# Side-chain substitutions in a minibinder against an ESAT-6-like protein

The target was an ESAT-6-like protein from Actinomycetes.

Target sequence: MSFKTDVSTMNQAANNVDRVKDEVQGELSRLRGVVDDVSGSWKGQAQTSFHSLMERWDENARKLNEALQSIAENIRANAGDFDTTDVDNAAAFNA

Starting minibinder sequence: SEIEELARDILERSEKLGPSEIADVAKRFGRKVYKKTGDSEEARTGAKIFSDLLKLIEKVSKLRSKYGGKGDEAWSLLKDIAEFVAMLEELIN

Modelled complex:
Amino acid sequence: MSFKTDVSTMNQAANNVDRVKDEVQGELSRLRGVVDDVSGSWKGQAQTSFHSLMERWDENARKLNEALQSIAENIRANAGDFDTTDVDNAAAFNA
Amino acid sequence: SEIEELARDILERSEKLGPSEIADVAKRFGRKVYKKTGDSEEARTGAKIFSDLLKLIEKVSKLRSKYGGKGDEAWSLLKDIAEFVAMLEELIN
Repeated sequence: MSFKTDVSTMNQAANNVDRVKDEVQGELSRLRGVVDDVSGSWKGQAQTSFHSLMERWDENARKLNEALQSIAENIRANAGDFDTTDVDNAAAFNA
Repeated sequence: SEIEELARDILERSEKLGPSEIADVAKRFGRKVYKKTGDSEEARTGAKIFSDLLKLIEKVSKLRSKYGGKGDEAWSLLKDIAEFVAMLEELIN
């Protein structure tokens, strides 16, 4: 097992998380627009229910995007720490 | 809570659906929209919304499976998407 292979795998996982984050965000935004366009045809109680659901959807979508971004950042930070930790530990040990 | 139960059923069913099954379910929803509205464009739009929501559930489920095993944020979004699907079903029935 190689130190370099683990870092590359971590960075690739972080990039995959970023890609899925962008895809989810784009799909939610597009679906929001389509639902807004047709919601006038689905009137009354149904329209009120869609607006309430869309508000909860937007909130949870924001939280999901933030969590995915945090996951990607943590993966990248661990990959950087993995690279630097071996060097920093050696330096600290000699210091 | 009846919507929450329907949402759980949708999530369970959606995990078992392939692309052709998603298309079939979406067409069924579109036919229901046509029955209610008499409008083929709204039926087509409804079918596409349904299909896209099920595909989004699949994408988020794969993300949760691969990368997200520590948090429930993906699960929370999955539940809200499934509730949206359940609300669409209720509106058209």

All structures and binding effects described here, however plausible, were computed rather than measured.

## L63R and L91N

With L63R and L91N engineered into the binder, the target was predicted to find it a looser partner. Both substitutions traded leucine for a polar residue, in the binder's third and fourth helices respectively. Neither sequence could be placed reliably on the target, so no contact explained the decline. The starting design remained the parent sequence.

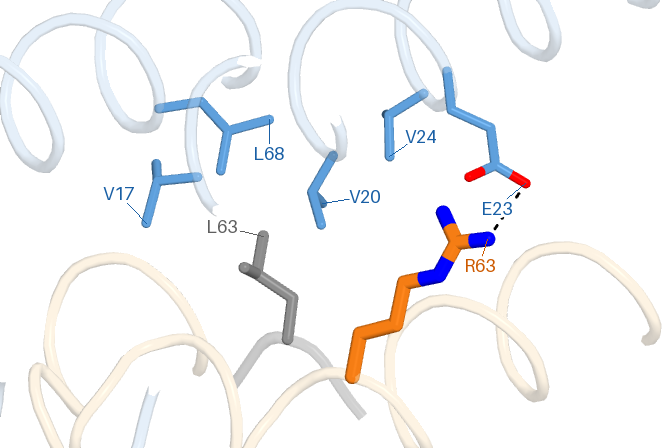
L63R is shown near target V17, V20, E23 and V24, with the old side chain gray, the new one orange and target residues blue. Here and below, any dashes link polar atoms that lie close in one sampled model; some don't hold up in repeat predictions, and the text doesn't count them.

## D52S and L78R

With D52S and L78R in place, the binder appeared roughly to match the parent sequence in predicted binding. It lost a negative charge in helix 3 and gained a positive one in helix 4, but its position on the target stayed uncertain. Neither substitution was kept.

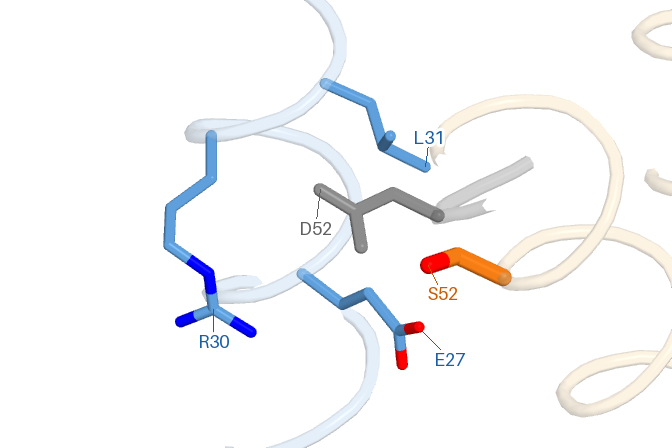
D52S is shown with target E27, R30 and L31.

## D80H and L88V

The computed affinity of the D80H/L88V variant was lower than that of the parent sequence. In helix 4, an imidazole replaced a carboxylate and a leucine gave way to a shorter, branched side chain. No dependable complex emerged to show why, and both were dropped.

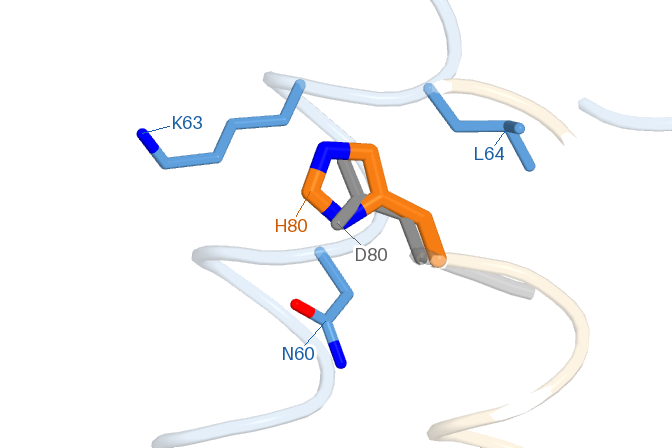
D80H is shown with target N60, K63 and L64.

## E42N, V60A and L63K

For the variant carrying E42N, V60A and L63K, the modelled interface bound worse. These helix 3 substitutions removed an acid, shrank a hydrophobic side chain and turned a leucine into a cation. The binding mode was still unresolved, and the parent sequence was retained.

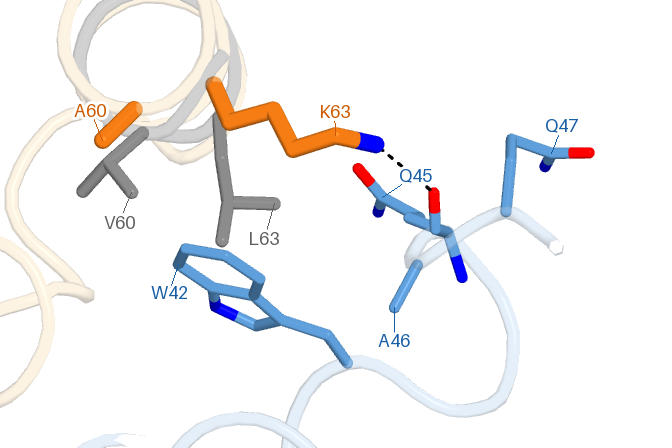
L63K and V60A are shown with target W42, Q45, A46 and Q47.

## G69V and D80Y

On introduction of G69V and D80Y, predicted binding improved greatly over the parent sequence, and a well-defined complex appeared. Binder V69, in the loop between helices 3 and 4, rested against target I71. Binder Y80 lay against target N60, K63 and L64 and made a backbone hydrogen bond to N60.

Valine supplies a nonpolar surface that glycine lacks, while a tyrosine ring can cover both leucine and the aliphatic stem of lysine. The added packing plausibly anchored the binder, although the two contributions could not be separated. This variant became the parent sequence.

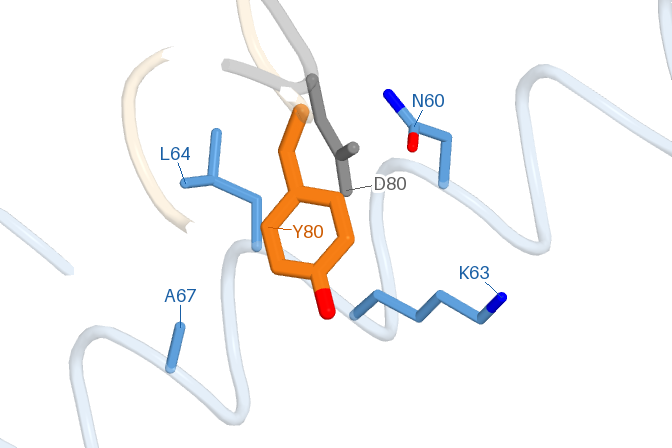
D80Y is shown with target N60, K63, L64 and A67.

## L63M, G71A and F84I

Given L63M, G71A and F84I, the binder was expected to be a far looser partner for the target. In the parent sequence, binder L63 contacted target V17 and V20, binder F84 sat against target L28, W57, N60 and A61, and the binder's loop residue G71 made no lasting contact.

The variant had no credible docking arrangement and was discarded. Glycine permits backbone angles unfavorable to alanine, so loop strain was one possibility, but the contacts did not identify a cause.

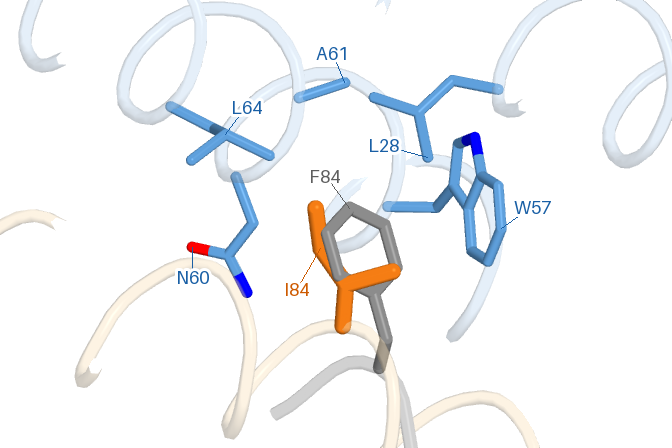
F84I is shown with target L28, W57, N60, A61 and L64.

## L63M, Y80H and L88D

With L63M, Y80H and L88D in place, the modelled binder fell far short of the parent sequence and lost its defined position. Histidine offered a smaller, more polar ring where binder Y80 had covered target N60, K63 and L64. Aspartate put a charge where binder L88 had grazed the hydrophobic target residues V35 and W57. Either might have cost more than the conservative change to methionine, but none was tested alone and none was kept.

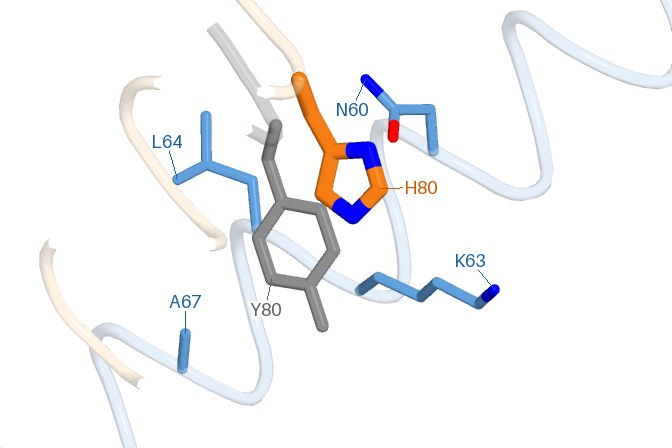
Y80H is shown with target N60, K63, L64 and A67.

## D52N and L77F

Predicted affinity was much lower for the D52N/L77F variant than for the parent sequence. Binder D52 had formed a salt bridge with target R30, despite lying near the like charge of target E27. Neutral asparagine gave up both interactions while still touching target L31.

Binder L77 had fitted against target L68 and I71, whereas phenylalanine met target L64 instead, and binder Y67 no longer packed against target N16. The lost ion pair and the displaced packing were both plausible costs. The parent sequence was unchanged.

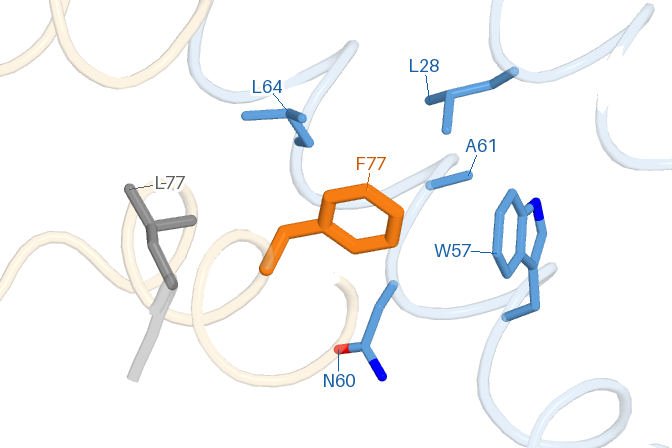
L77F is shown with target L28, W57, N60, A61 and L64.

## E42K, L53Y and L56M

For the E42K/L53Y/L56M variant, the computed interface bound far worse. Binder E42 had touched and hydrogen-bonded to target S41; lysine bonded to that residue's backbone and leaned on target W42. Binder L53 had brushed target L28 and L31, and tyrosine brushed only L31. Methionine at binder position 56 preserved leucine's contacts with target V24, E27 and L28.

Elsewhere, the salt bridge from binder E83 to target R56 disappeared, but so did a like-charge approach of binder K48 to target R30. These modest changes did not explain so large a decline. The variant was set aside.

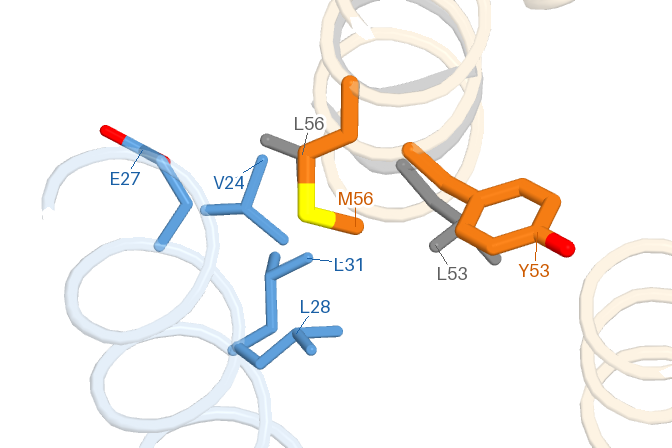
L56M and L53Y are shown with target V24, E27, L28 and L31.

## V33W, E42F and L63I

After V33W, E42F and L63I, modelled binding deteriorated sharply against the parent sequence. Binder V33, in helix 2, had touched target W42, but the bulkier tryptophan found no stable partner. Binder F42 reached target W42, without the hydrogen bond that glutamate had made to target S41. Isoleucine at binder position 63 lost leucine's contacts with target V17 and V20.

The binder also shifted, moving its I49 from target V35 to L31. Hydrophobic character alone seemed insufficient when side-chain shape changed, and the parent sequence was kept.

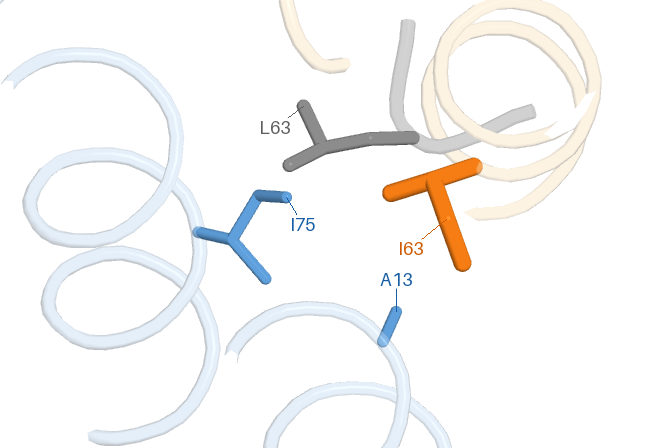
L63I is shown with target A13 and I75.

## V69G, Y80D and E90A

When V69G and Y80D restored the starting residues alongside E90A, the target was predicted to find the binder a much looser partner. Binder G69 lost valine's contact with target I71, and binder A90 lost glutamate's salt bridge to target R56. Binder D80 left target K63 and L64, settling against target L53 and R56 with a salt bridge to R56 and a hydrogen bond to N60.

In the shifted complex, binder L77 moved from target L68 and I71 to A61. The new ion pair apparently could not offset the combined losses, and the variant was not pursued.

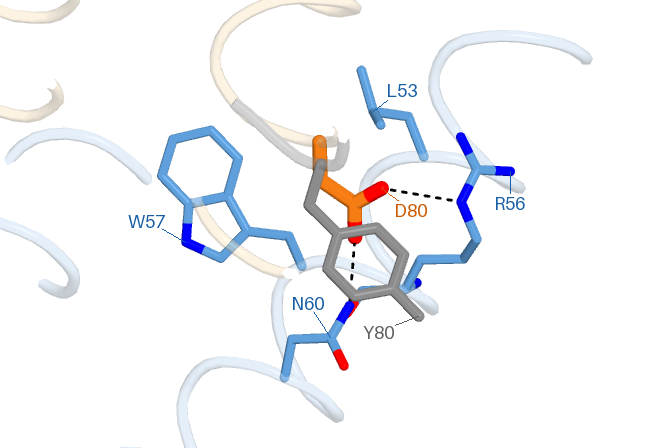
Y80D is shown with target L53, R56, W57 and N60.

## L56F and Y67F

With L56F and Y67F in place, the binder was computed to underperform the parent sequence by a wide margin. Binder L56 had nestled against target V24, E27 and L28. Binder Y67 had covered target A13, N16 and V17 and hydrogen-bonded to N16.

The variant could not be docked reliably. A rigid ring may have crowded the first site, and removing the tyrosine hydroxyl may have cost the hydrogen bond at the second. Neither substitution was retained.

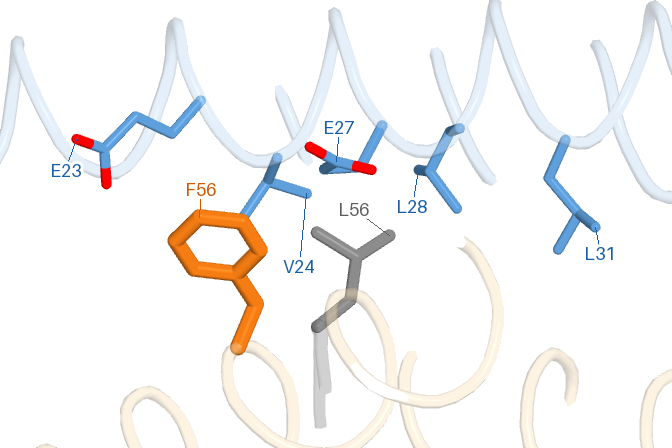
L56F is shown with target E23, V24, E27, L28 and L31.

## L63M, F84I and M87D

The predicted affinity of the L63M/F84I/M87D variant was higher than that of the parent sequence. Binder M63 kept leucine's contacts with target V17 and V20, and binder I84 kept phenylalanine's with target L28, W57 and N60, though not A61. Binder M87 had spanned target L53, R56, W57 and N60; the shorter aspartate touched L53 and R56 and formed a salt bridge with the arginine.

Binder E83 and E90 lost their own bridges to target R56, and binder Y80 lost its backbone hydrogen bond. New packing joined binder T37, I49 and L53 to target S41, L31 and W57, respectively.

L63M and F84I had fared poorly alongside G71A, suggesting that G71A was harmful, that M87D was helpful, or both. This variant became the parent sequence.

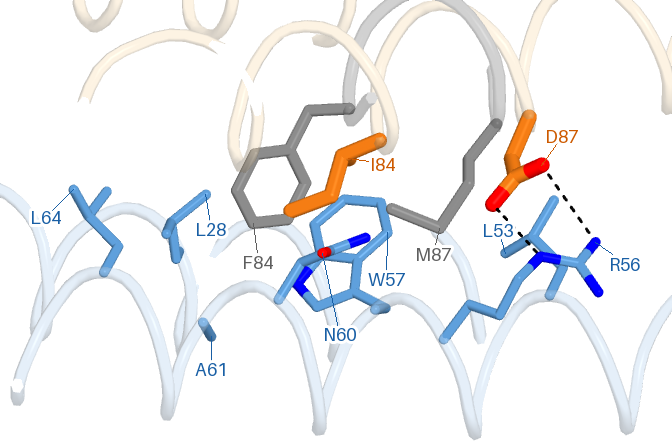
F84I and M87D are shown with target L28, L53, R56, W57 and N60.

## K36R, L56K and M63L

For the K36R/L56K/M63L variant, the interface was predicted to bind much worse. Binder K36 had skimmed target W42, whereas arginine lay against target V38. Binder K56 formed salt bridges with target E23 and E27 and reached V20, but lost leucine's contact with target L28. The leucine restored at binder position 63 met target A13 instead of V17 and V20.

The binder shifted, and its V33, T37 and E42 lost interactions with target W42 and S41. Since L63 had suited an earlier parent, one reading was that the lysine drew helix 3 out of register. All three substitutions were dropped.

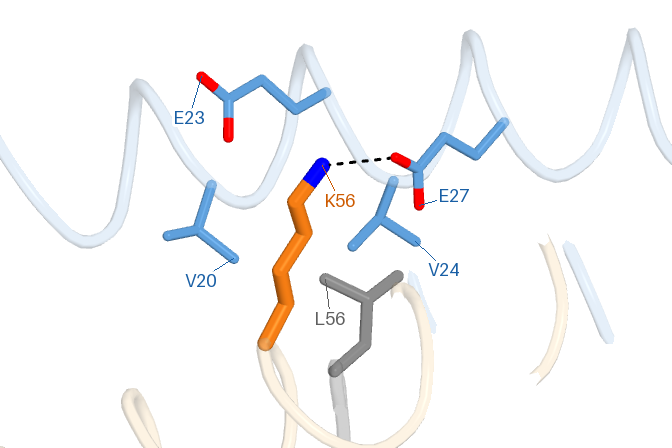
L56K is shown with target V20, E23, V24 and E27.

## L53Y, M63R and E73K

With the combination of L53Y, M63R and E73K, computed binding fell steeply from that of the parent sequence, and no trustworthy complex remained. Binder L53 had contacted target L31 and W57, binder M63 had contacted target V17 and V20, and binder E73 had no persistent partner. A bulky phenol and a charged guanidinium probably suited those nonpolar patches poorly, consistent with the earlier variants containing Y53 or R63. The parent sequence stood.

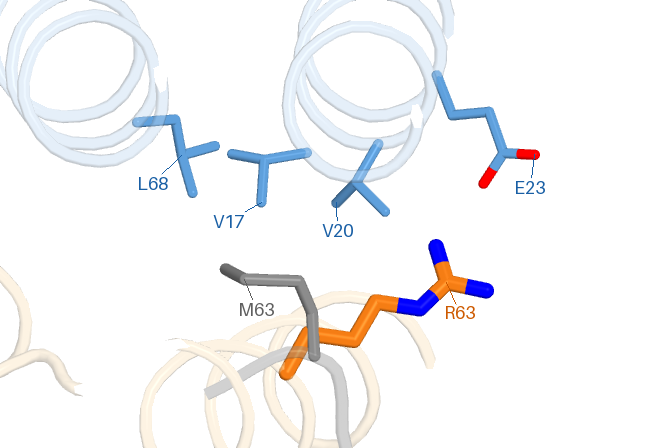
M63R is shown with target V17, V20, E23 and L68.

## E83S and L91F

Carrying E83S and L91F, the binder was expected to be an essentially unchanged partner for the target. Binder E83 had hydrogen-bonded to target N60, which serine only just reached. Binder F91 kept leucine's contacts with target F50 and L53 and extended to W42, K43 and S49. However, binder T37 and D87 lost their packing against target S41 and L53, respectively. Gains and losses may have cancelled, and neither substitution was adopted.

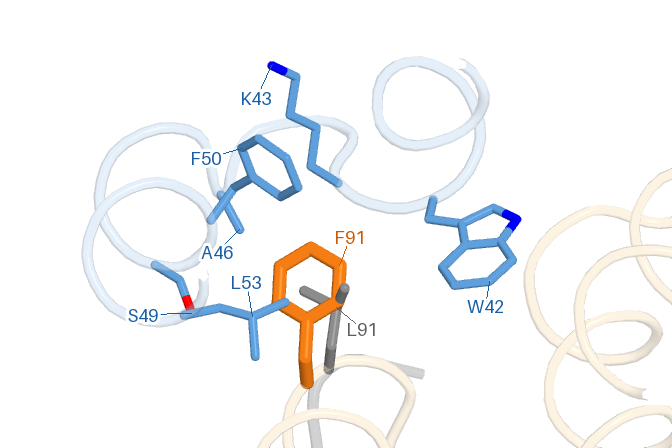
L91F is shown with target W42, K43, S49, F50 and L53.

## The final design and the target's preferences

The best design overall carried L63M, G69V, D80Y, F84I and M87D, and was predicted to bind far better than the starting design.

Final sequence: SEIEELARDILERSEKLGPSEIADVAKRFGRKVYKKTGDSEEARTGAKIFSDLLKLIEKVSKMRSKYGVKGDEAWSLLKYIAEIVADLEELIN

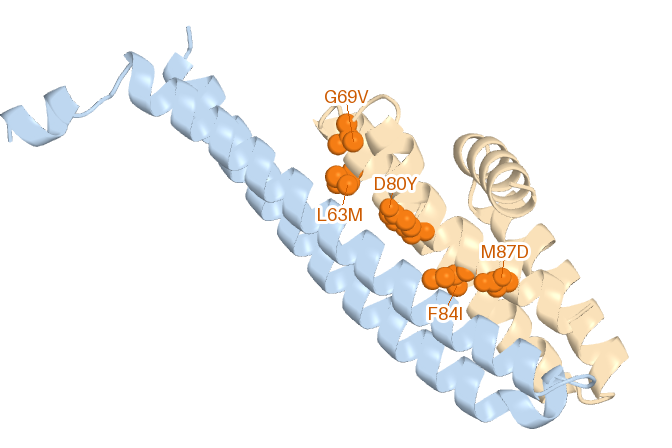
The whole final complex is shown with the target pale blue, the binder pale orange and side chains that differ from the start as orange spheres.

The predictions favored a largely hydrophobic face on binder helices 3 and 4, although combined substitutions left individual preferences as inferences. On helix 3, this meant aliphatic residues at binder positions 49, 53 and 56 against target V24, L28, L31 and V35, methionine or leucine at 63 against target V17 and V20, and tyrosine at 67 bonded to target N16. Farther along, binder V69 and L77 covered target I71, Y80 covered target K63 and L64, and I84 and L88 met target W57. Binder position 91 accommodated leucine or phenylalanine beside target F50.

The favored polar residues bordered this face, with binder D52, K59 and D87 paired with target R30, E23 and R56, and binder E42 hydrogen-bonded to target S41 and W42.

The predictions disfavored variants with charges at binder positions 56, 63 or 88, aromatic rings at 53, 56 or 77, histidine or aspartate at 80, or alanine in place of the loop's G71. New salt bridges accompanied better predicted binding only when the surrounding hydrophobic packing stayed in register.